# Side-chain swaps in a minibinder against a DUF4237 protein

The surface covered by this binder is a patch of strands and loops, bordered by a helix, on a DUF4237 domain-containing protein from Clostridium sartagoforme. It offers aromatic rings, charged side chains and backbone groups that can form hydrogen bonds. All structures and binding effects described here were computed, and none has been tested experimentally.

The target sequence, possibly one domain of the protein: MLKPGSKIDRYGGNNGTFFAEEGITIPQRAMAADSDFSTYNIYEIKREIPMRQEEIAPWFDEVGGGIQYQINPEFVKIIRSKLMPGESLIDGLIRLGYLKRL

The starting 65-residue minibinder: MRLVLRAYRRLDDGRYVAYFEDDEGDGYPDIAEAPTLDELKAAIRRLPYEKMSEDMRRAIQRYLR

In silico complex, binder last:
């Protein structure tokens, strides 16, 4: 569980379920050089979110070693059942008071 | 759909785990695990590629390159 006040970030769109420890470097995220880095957001946890916490493994030439968080899949199902039509997962989490986009 | 093969070290037991992530950032069920990264890569090379989609095979080849 990530506690209120924790900061996480993500490169990617608003339907993703993976986040990282705020501010780690791209090599620590083990992202491929041709990944889409154009969308980057930092989020603050406002209500506890069940998350898996894992260490990112080295990926081709990238060192890894950063911490990633995956929203618990059963929790994702719950949130998706509460989304408004066309609403993204992350926007729903913000509306329901779990996240604040910084 | 574009897939990327990702890997993590499970903190509970230190084993390495591989999974596909799609272009929306959702993760698919784990496809392999092993005690070391070298063994994980070997396990991935032994997967039944004929039963996988082309997107999956492409993602594996990028990872193993």
């Amino acid at each position: 569980m990530l506690k209120p006040g924790s900061k996480i970030d993500r490169y990617g769109g608003n339907n993703g379920t993976f986040f990282a420890e705020e501010g780690i470097t791209i090599p620590q995220r083990a992202m491929a050089a041709d990944s889409d880095f154009s969308t980057y957001n930092i989020y603050e946890i406002k209500r506890e979110i069940p998350m898996r916490q894992e260490e990112i493994a080295p990926w081709f030439d990238e060192v890894g070693g950063g911490i990633q968080y995956q929203i618990n899949p059963e929790f994702v199902k719950i949130i998706r059942s509460k989304l408004m039509p066309g609403e993204s997962l992350i926007d729903g989490l913000i509306r329901l008071g779990y996240l604040k986009r910084l | 759909m574009r897939l990327v093969l990702r890997a993590y070290r499970r903190l509970d037991d230190g084993r390495y785990v591989a999974y596909f992530e799609d272009d929306e950032g959702d993760g698919y069920p784990d496809i392999a695990e092993a005690p070391t990264l070298d063994e994980l890569k070997a396990a991935i090379r032994r997967l039944p590629y004929e039963k996988m989609s082309e997107d999956m095979r492409r993602a594996i080849q990028r990872y193993l390159r």

Each design was made from, and compared with, the best one so far, called the working design. Swaps always refer to binder residues. The starting binder could not be placed reliably on the target, so its contacts were unknown.

## 1. L5→I/E24→D

The swaps reshaped a hydrophobic side chain in the binder's first strand and shortened an acidic one in a loop. The design was expected to bind about as well as the start and was not kept. I5 lay against target W59 and hydrogen-bonded to it through the backbone, while D24 made a backbone hydrogen bond to target R10. These contacts brought no evident advantage.

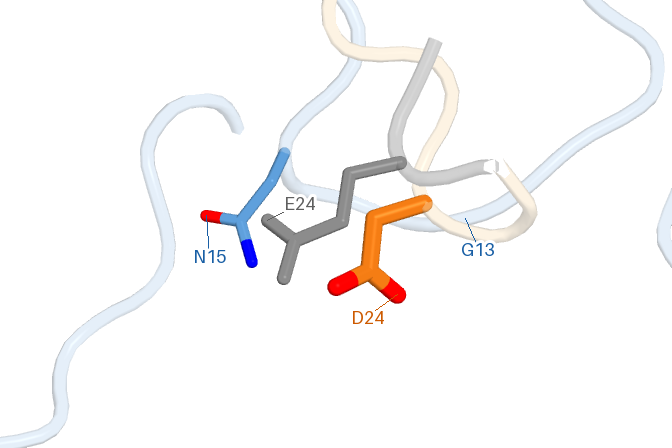
E24→D near target G13 and N15, with the old side chain gray, the new one orange and target residues blue. The close-ups each come from a single predicted structure, whose polar contacts are dashed; only those that persist from model to model count as bonds in the text.

## 2. E21→L/D26→F

Two acidic residues, in the second strand and the following loop, became hydrophobic. Predicted binding hardly changed. L21 rested on target F18, but F26 only grazed target T17 and R80, suggesting that its ring found little to cover.

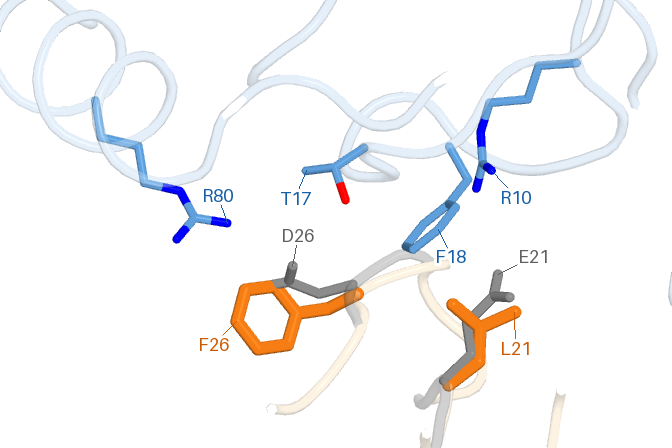
E21→L/D26→F with target R10, T17, F18 and R80.

## 3. G25→I/D26→E

A flexible loop glycine gained a branched side chain, and its acidic neighbor grew longer. The result was expected to be neither a stronger nor a weaker binder. Its position on the target remained uncertain, leaving no contacts to interpret.

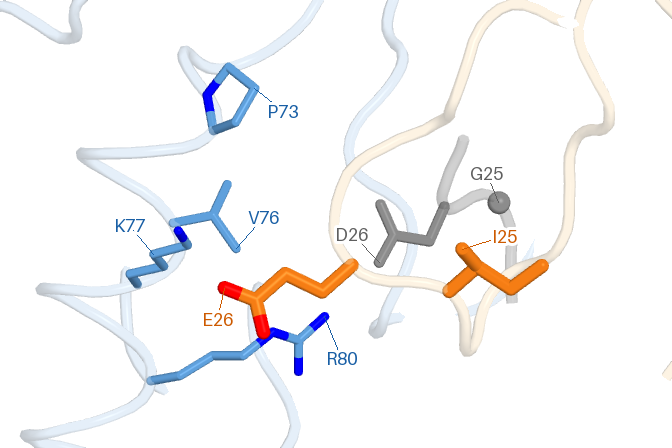
G25→I/D26→E near target P73, V76, K77 and R80, with the old binder overlaid on the new pose.

## 4. A7→G/E24→M

The first strand lost a methyl group, and the loop traded an acid for methionine. This design was expected to be a weaker binder, and it had no dependable placement. Glycine may have loosened the strand, but the two swaps could not be judged separately.

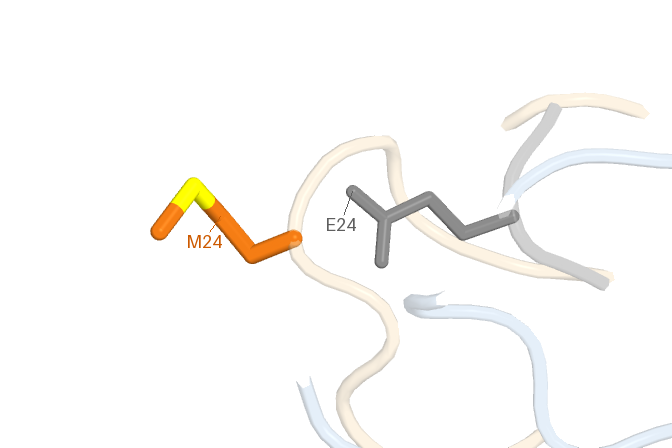
A7→G/E24→M at position 24, with the old binder overlaid on the new pose and no target residue near enough to draw.

## 5. R6→F

An aromatic ring replaced a positively charged side chain in the first strand. The prediction was for a weaker binder. Phenylalanine cannot hydrogen-bond through its side chain as arginine can, which may have mattered, although no trustworthy complex emerged to show it.

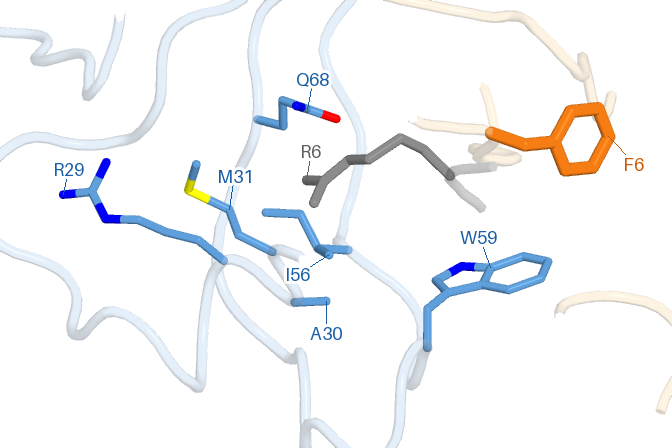
R6→F with target R29, A30, M31, I56, W59 and Q68.

## 6. A7→H

Here the first strand's small alanine became a larger, polar histidine. A weaker binder was expected, again without a settled position on the target. Crowding was a plausible cause, but there were no contacts to confirm it.

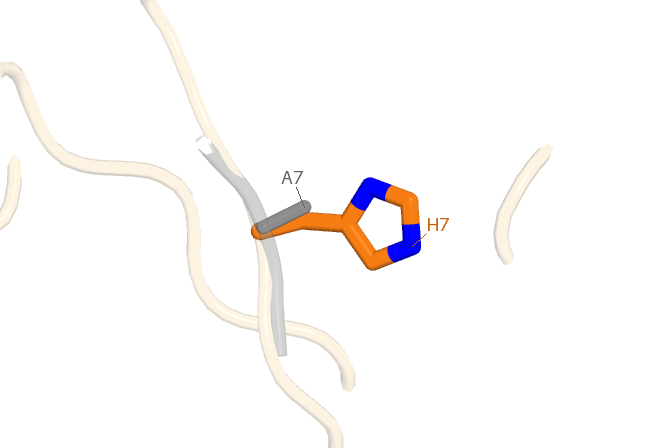
A7→H, with the old binder overlaid on the new pose and no target residue close enough to show.

## 7. Y19→F/R65→K

These conservative swaps removed a hydroxyl from the second strand and changed the basic residue at the binder's C-terminus. Expected binding stayed about level. F19 met target F18, and K65 made no lasting contact with the target. The hydroxyl seemed dispensable at this stage.

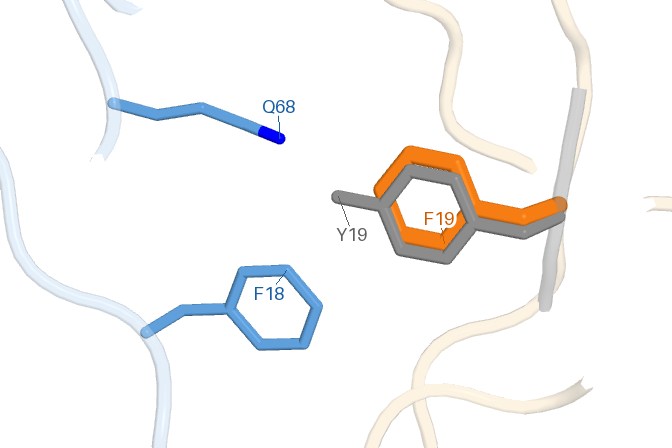
Y19→F beside target F18 and Q68.

## 8. L5→F

The first strand's leucine became a bulkier, rigid phenylalanine. The design was expected to be a weaker binder than the start, which remained the working design. No reliable arrangement was found, so a poor fit of the ring was only a guess.

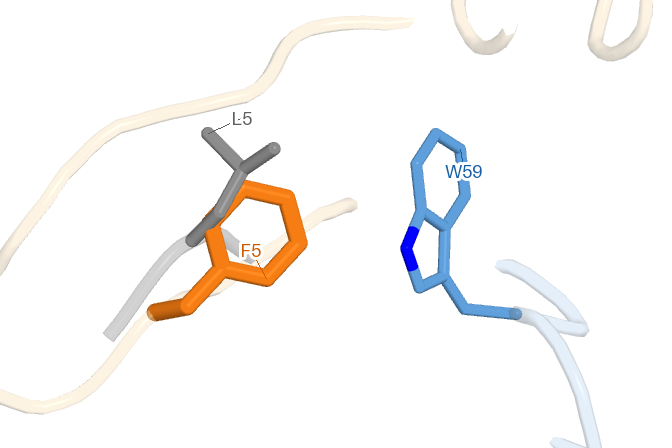
L5→F next to target W59.

## 9. D26→Q/Y63→L

The loop's aspartate became a neutral glutamine, and a tyrosine in the second helix became leucine. This pair was expected to give a stronger binder and became the working design.

The binder now had a defined position. Q26 hydrogen-bonded to target R80, and L63 nestled against target W59 and F60. Glutamine can accept a hydrogen bond from arginine, and leucine suits an aromatic surface, so either swap or both could have helped.

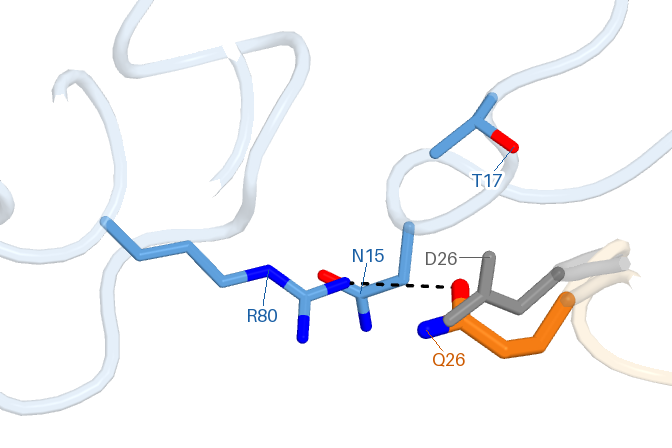
D26→Q with target N15, T17 and R80.

## 10. A7→K/Y19→L

Binder A7 had paired its backbone with target A57 and touched target W59, while Y19 had leaned on target F18. With lysine and leucine in their places, the design was expected to be a much weaker binder. It no longer docked convincingly. Lysine may have crowded the paired backbones, as the histidine result also suggested, but losing the Y19 ring could have contributed.

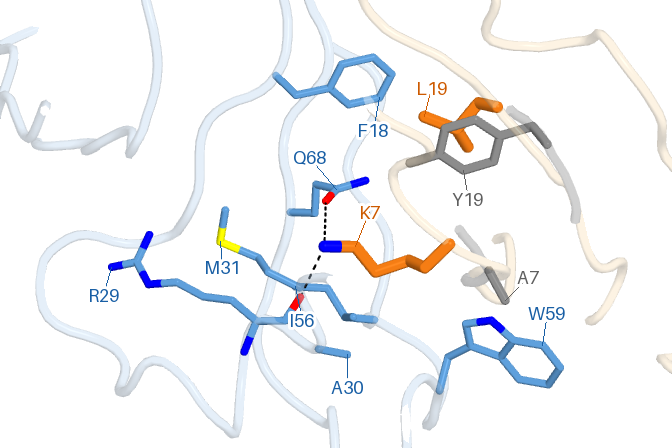
A7→K/Y19→L with target F18, I56, W59 and Q68 among the surrounding residues.

## 11. E21→R

This swap reversed the charge of a residue that had only brushed target R10 and F18. Binding was predicted to be essentially unchanged, and the swap was set aside.

R21 lay on target F18 and hydrogen-bonded to target Q68, but came close to the like charge of target R10. Binder Y8 gained contacts with target I56 and Q68, while binder V4 and L5 lost theirs with target F60 and W59, respectively. Gains and losses may have canceled.

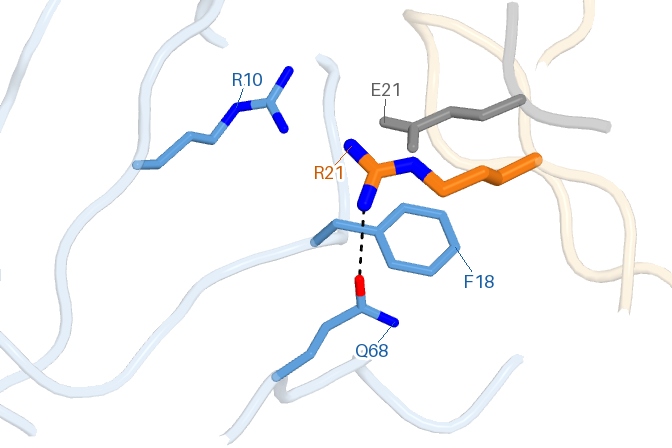
E21→R with target R10, F18 and Q68.

## 12. L5→I/E21→R

The same charge reversal, at the position that skimmed target R10 and F18, was combined with isoleucine at position 5. There, leucine had touched target W59 and made a backbone hydrogen bond to it. The combination was expected to be a stronger binder and became the working design.

I5 retained both interactions with W59. R21 again engaged target F18 and Q68, now without the close approach to target R10. Binder Y19 also hydrogen-bonded to Q68, although L63 lost touch with target F60. Since design 11 differed only at position 5, isoleucine apparently helped in this setting, perhaps because side chains branched near the backbone favor strands.

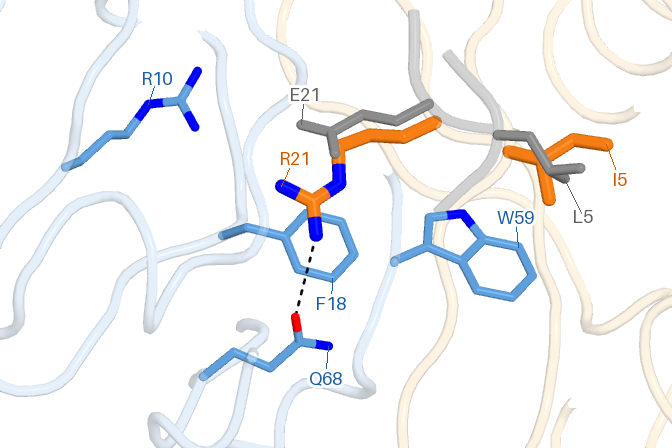
L5→I/E21→R with target R10, F18, W59 and Q68.

## 13. R6→Y

Binder R6 had hydrogen-bonded to the backbone of target R29 and A30. Replacing it with tyrosine gave what was expected to be a much stronger binder, and this became the working design.

Y6 hydrogen-bonded to the backbone of target A32 and set its ring against target F60. It probably succeeded by combining a polar anchor with aromatic packing. Phenylalanine, which lacks the hydroxyl, had fared poorly in design 5, though in a different background.

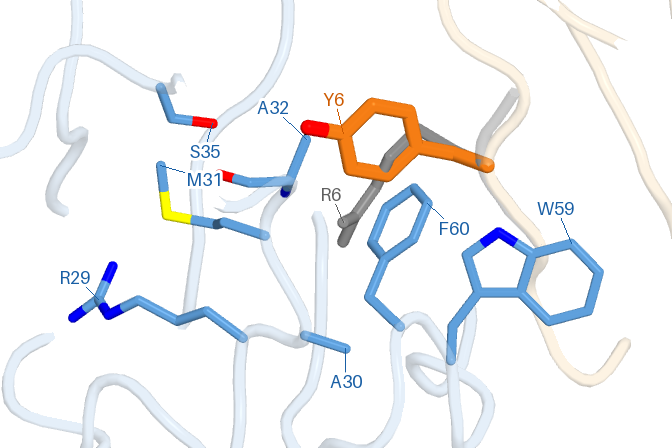
R6→Y with target R29, A30, M31, A32, S35, W59 and F60.

## 14. A7→P

Proline replaced the alanine that paired with the backbone of target A57 and touched target W59. A much weaker binder was expected. P7 still contacted both residues, but the backbone hydrogen bond disappeared, and binder L40 lost contact with W59. Proline has no backbone NH to donate and distorts strands, which likely explained the decline.

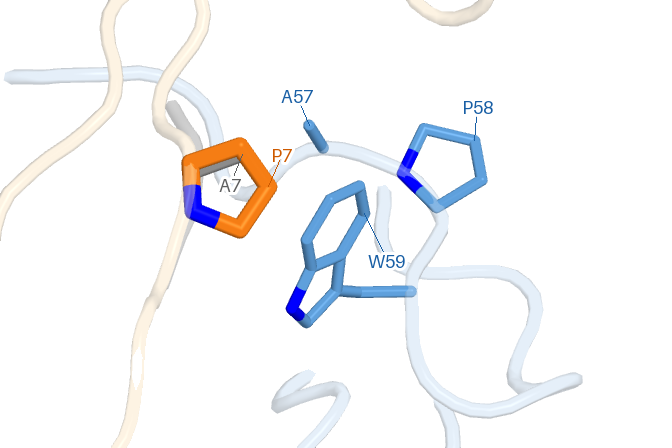
A7→P against target A57, P58 and W59.

## 15. Y8→F

Binder Y8 had hydrogen-bonded to target R52 and rested on target R52 and E54. This swap removed only its hydroxyl, and the design was expected to be a far weaker binder. It could no longer be positioned with confidence. The bond to R52 therefore seemed important, since the ring alone was not enough beside these charged residues.

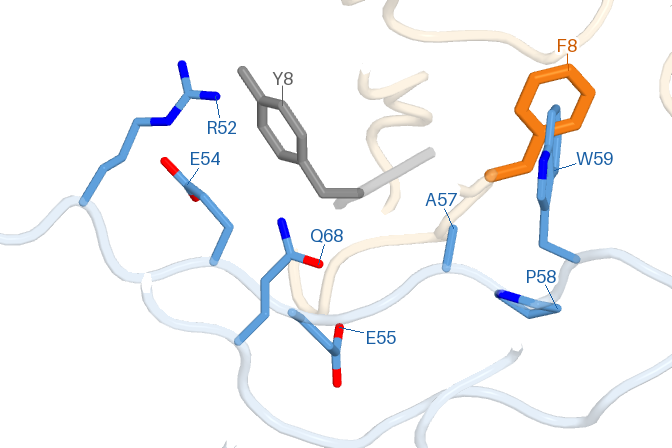
Y8→F near target R52, E54 and E55, with the variant overlaid on the earlier design's pose.

## 16. Y8→T/R10→K

Threonine replaced the tyrosine that engaged target R52 and E54, and lysine replaced binder R10, which had made only glancing contact with E54. The expectation was a much weaker binder, and its placement was uncertain. Threonine has a hydroxyl but was probably too short to reach R52, although an effect of the lysine could not be excluded.

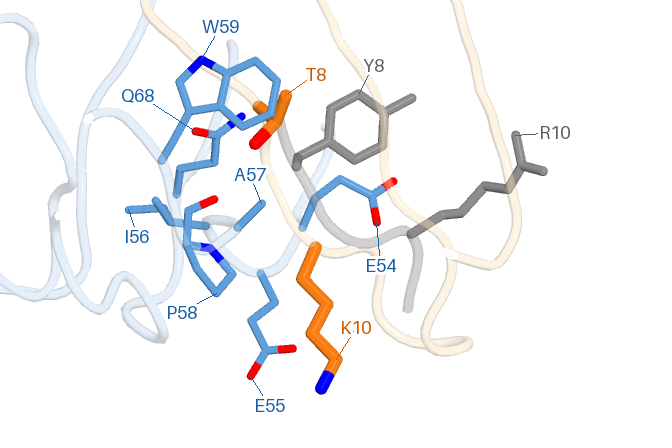
Y8→T/R10→K near target E54, E55 and I56, with the variant laid over the earlier design's pose.

## 17. G27→D

Binder G27, in the loop after the second strand, had lightly touched target T17, F18 and Q70. With aspartate there, the design was expected to be a much weaker binder.

D27 met target P73, and binder Y6 gained contact with target M31. However, binder E24 and G25 lost their backbone pairing with target G16 and T17. The loop probably needed glycine's small size or flexibility to lie along the target.

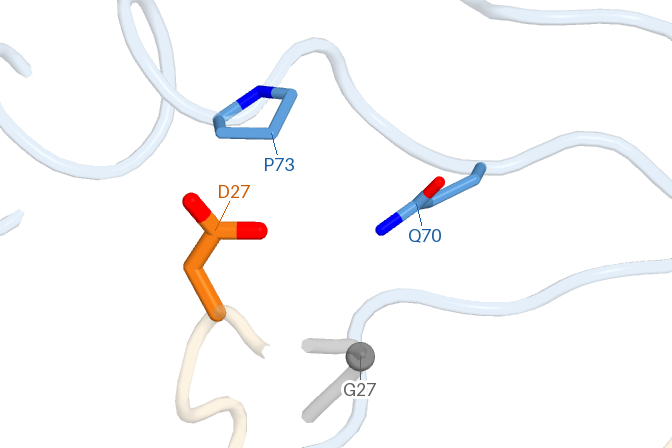
G27→D near target Q70 and P73, with the old binder overlaid on the new pose.

## 18. I5→V/Y6→I

Binder I5 had made a backbone hydrogen bond to target W59, while Y6 had engaged target A32 and F60. After both were exchanged for smaller, branched residues, a far weaker binder was expected. No dependable complex was obtained. Losing tyrosine's ring and hydroxyl was the likelier cause, but valine was never tested alone.

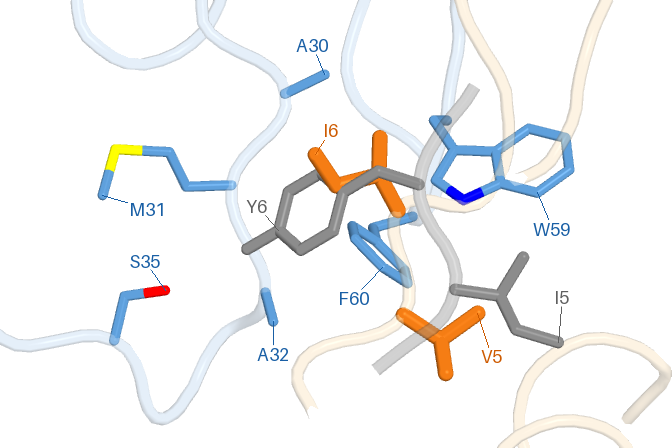
I5→V/Y6→I near target A32, W59 and F60, with the variant laid over the earlier design's pose.

## What the predictions favored

Design 13 was the best overall, carrying L5→I/R6→Y/E21→R/D26→Q/Y63→L. It had a confidently modeled interface and was expected to be a much stronger binder than the start.

Its sequence: MRLVIYAYRRLDDGRYVAYFRDDEGQGYPDIAEAPTLDELKAAIRRLPYEKMSEDMRRAIQRLLR

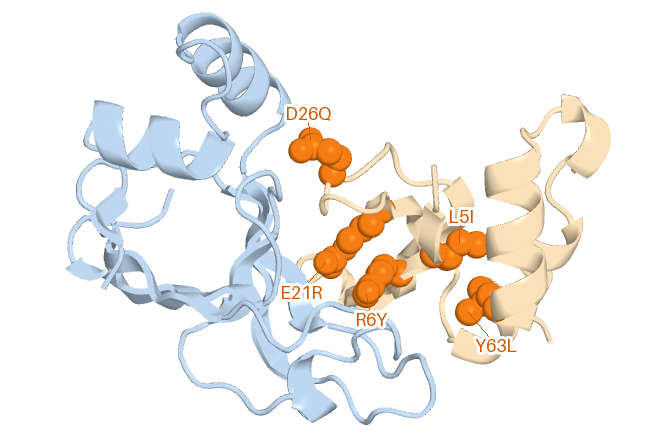
The whole final complex, with the target pale blue, the binder pale orange and side chains that differ from the start as orange spheres.

The predictions favored a binder whose first strand ran along target E55 to W59, held by backbone hydrogen bonds at positions 5, 7 and 9. That strand did best with isoleucine at 5, a small alanine at 7, and tyrosines at 6 and 8 whose hydroxyls could reach target A32 and R52. Hydrophobic packing centered on target W59, covered by binder A7, L37, L40, K41 and L63, and target F60, covered by binder V4 and Y6.

Elsewhere, the favored design used Y19 and R21 to cover target F18 and hydrogen-bond to Q68, and Q26 to reach target R80. Binder R2, R9 and D30 formed salt bridges with target D34, E55 and R52, respectively, though their importance went untested.

The predictions argued against bulk or proline at position 7, phenylalanine at 5, losing either first-strand tyrosine's hydroxyl, and aspartate in place of G27, where glycine seemed to preserve the loop's backbone pairing with target G16 and T17.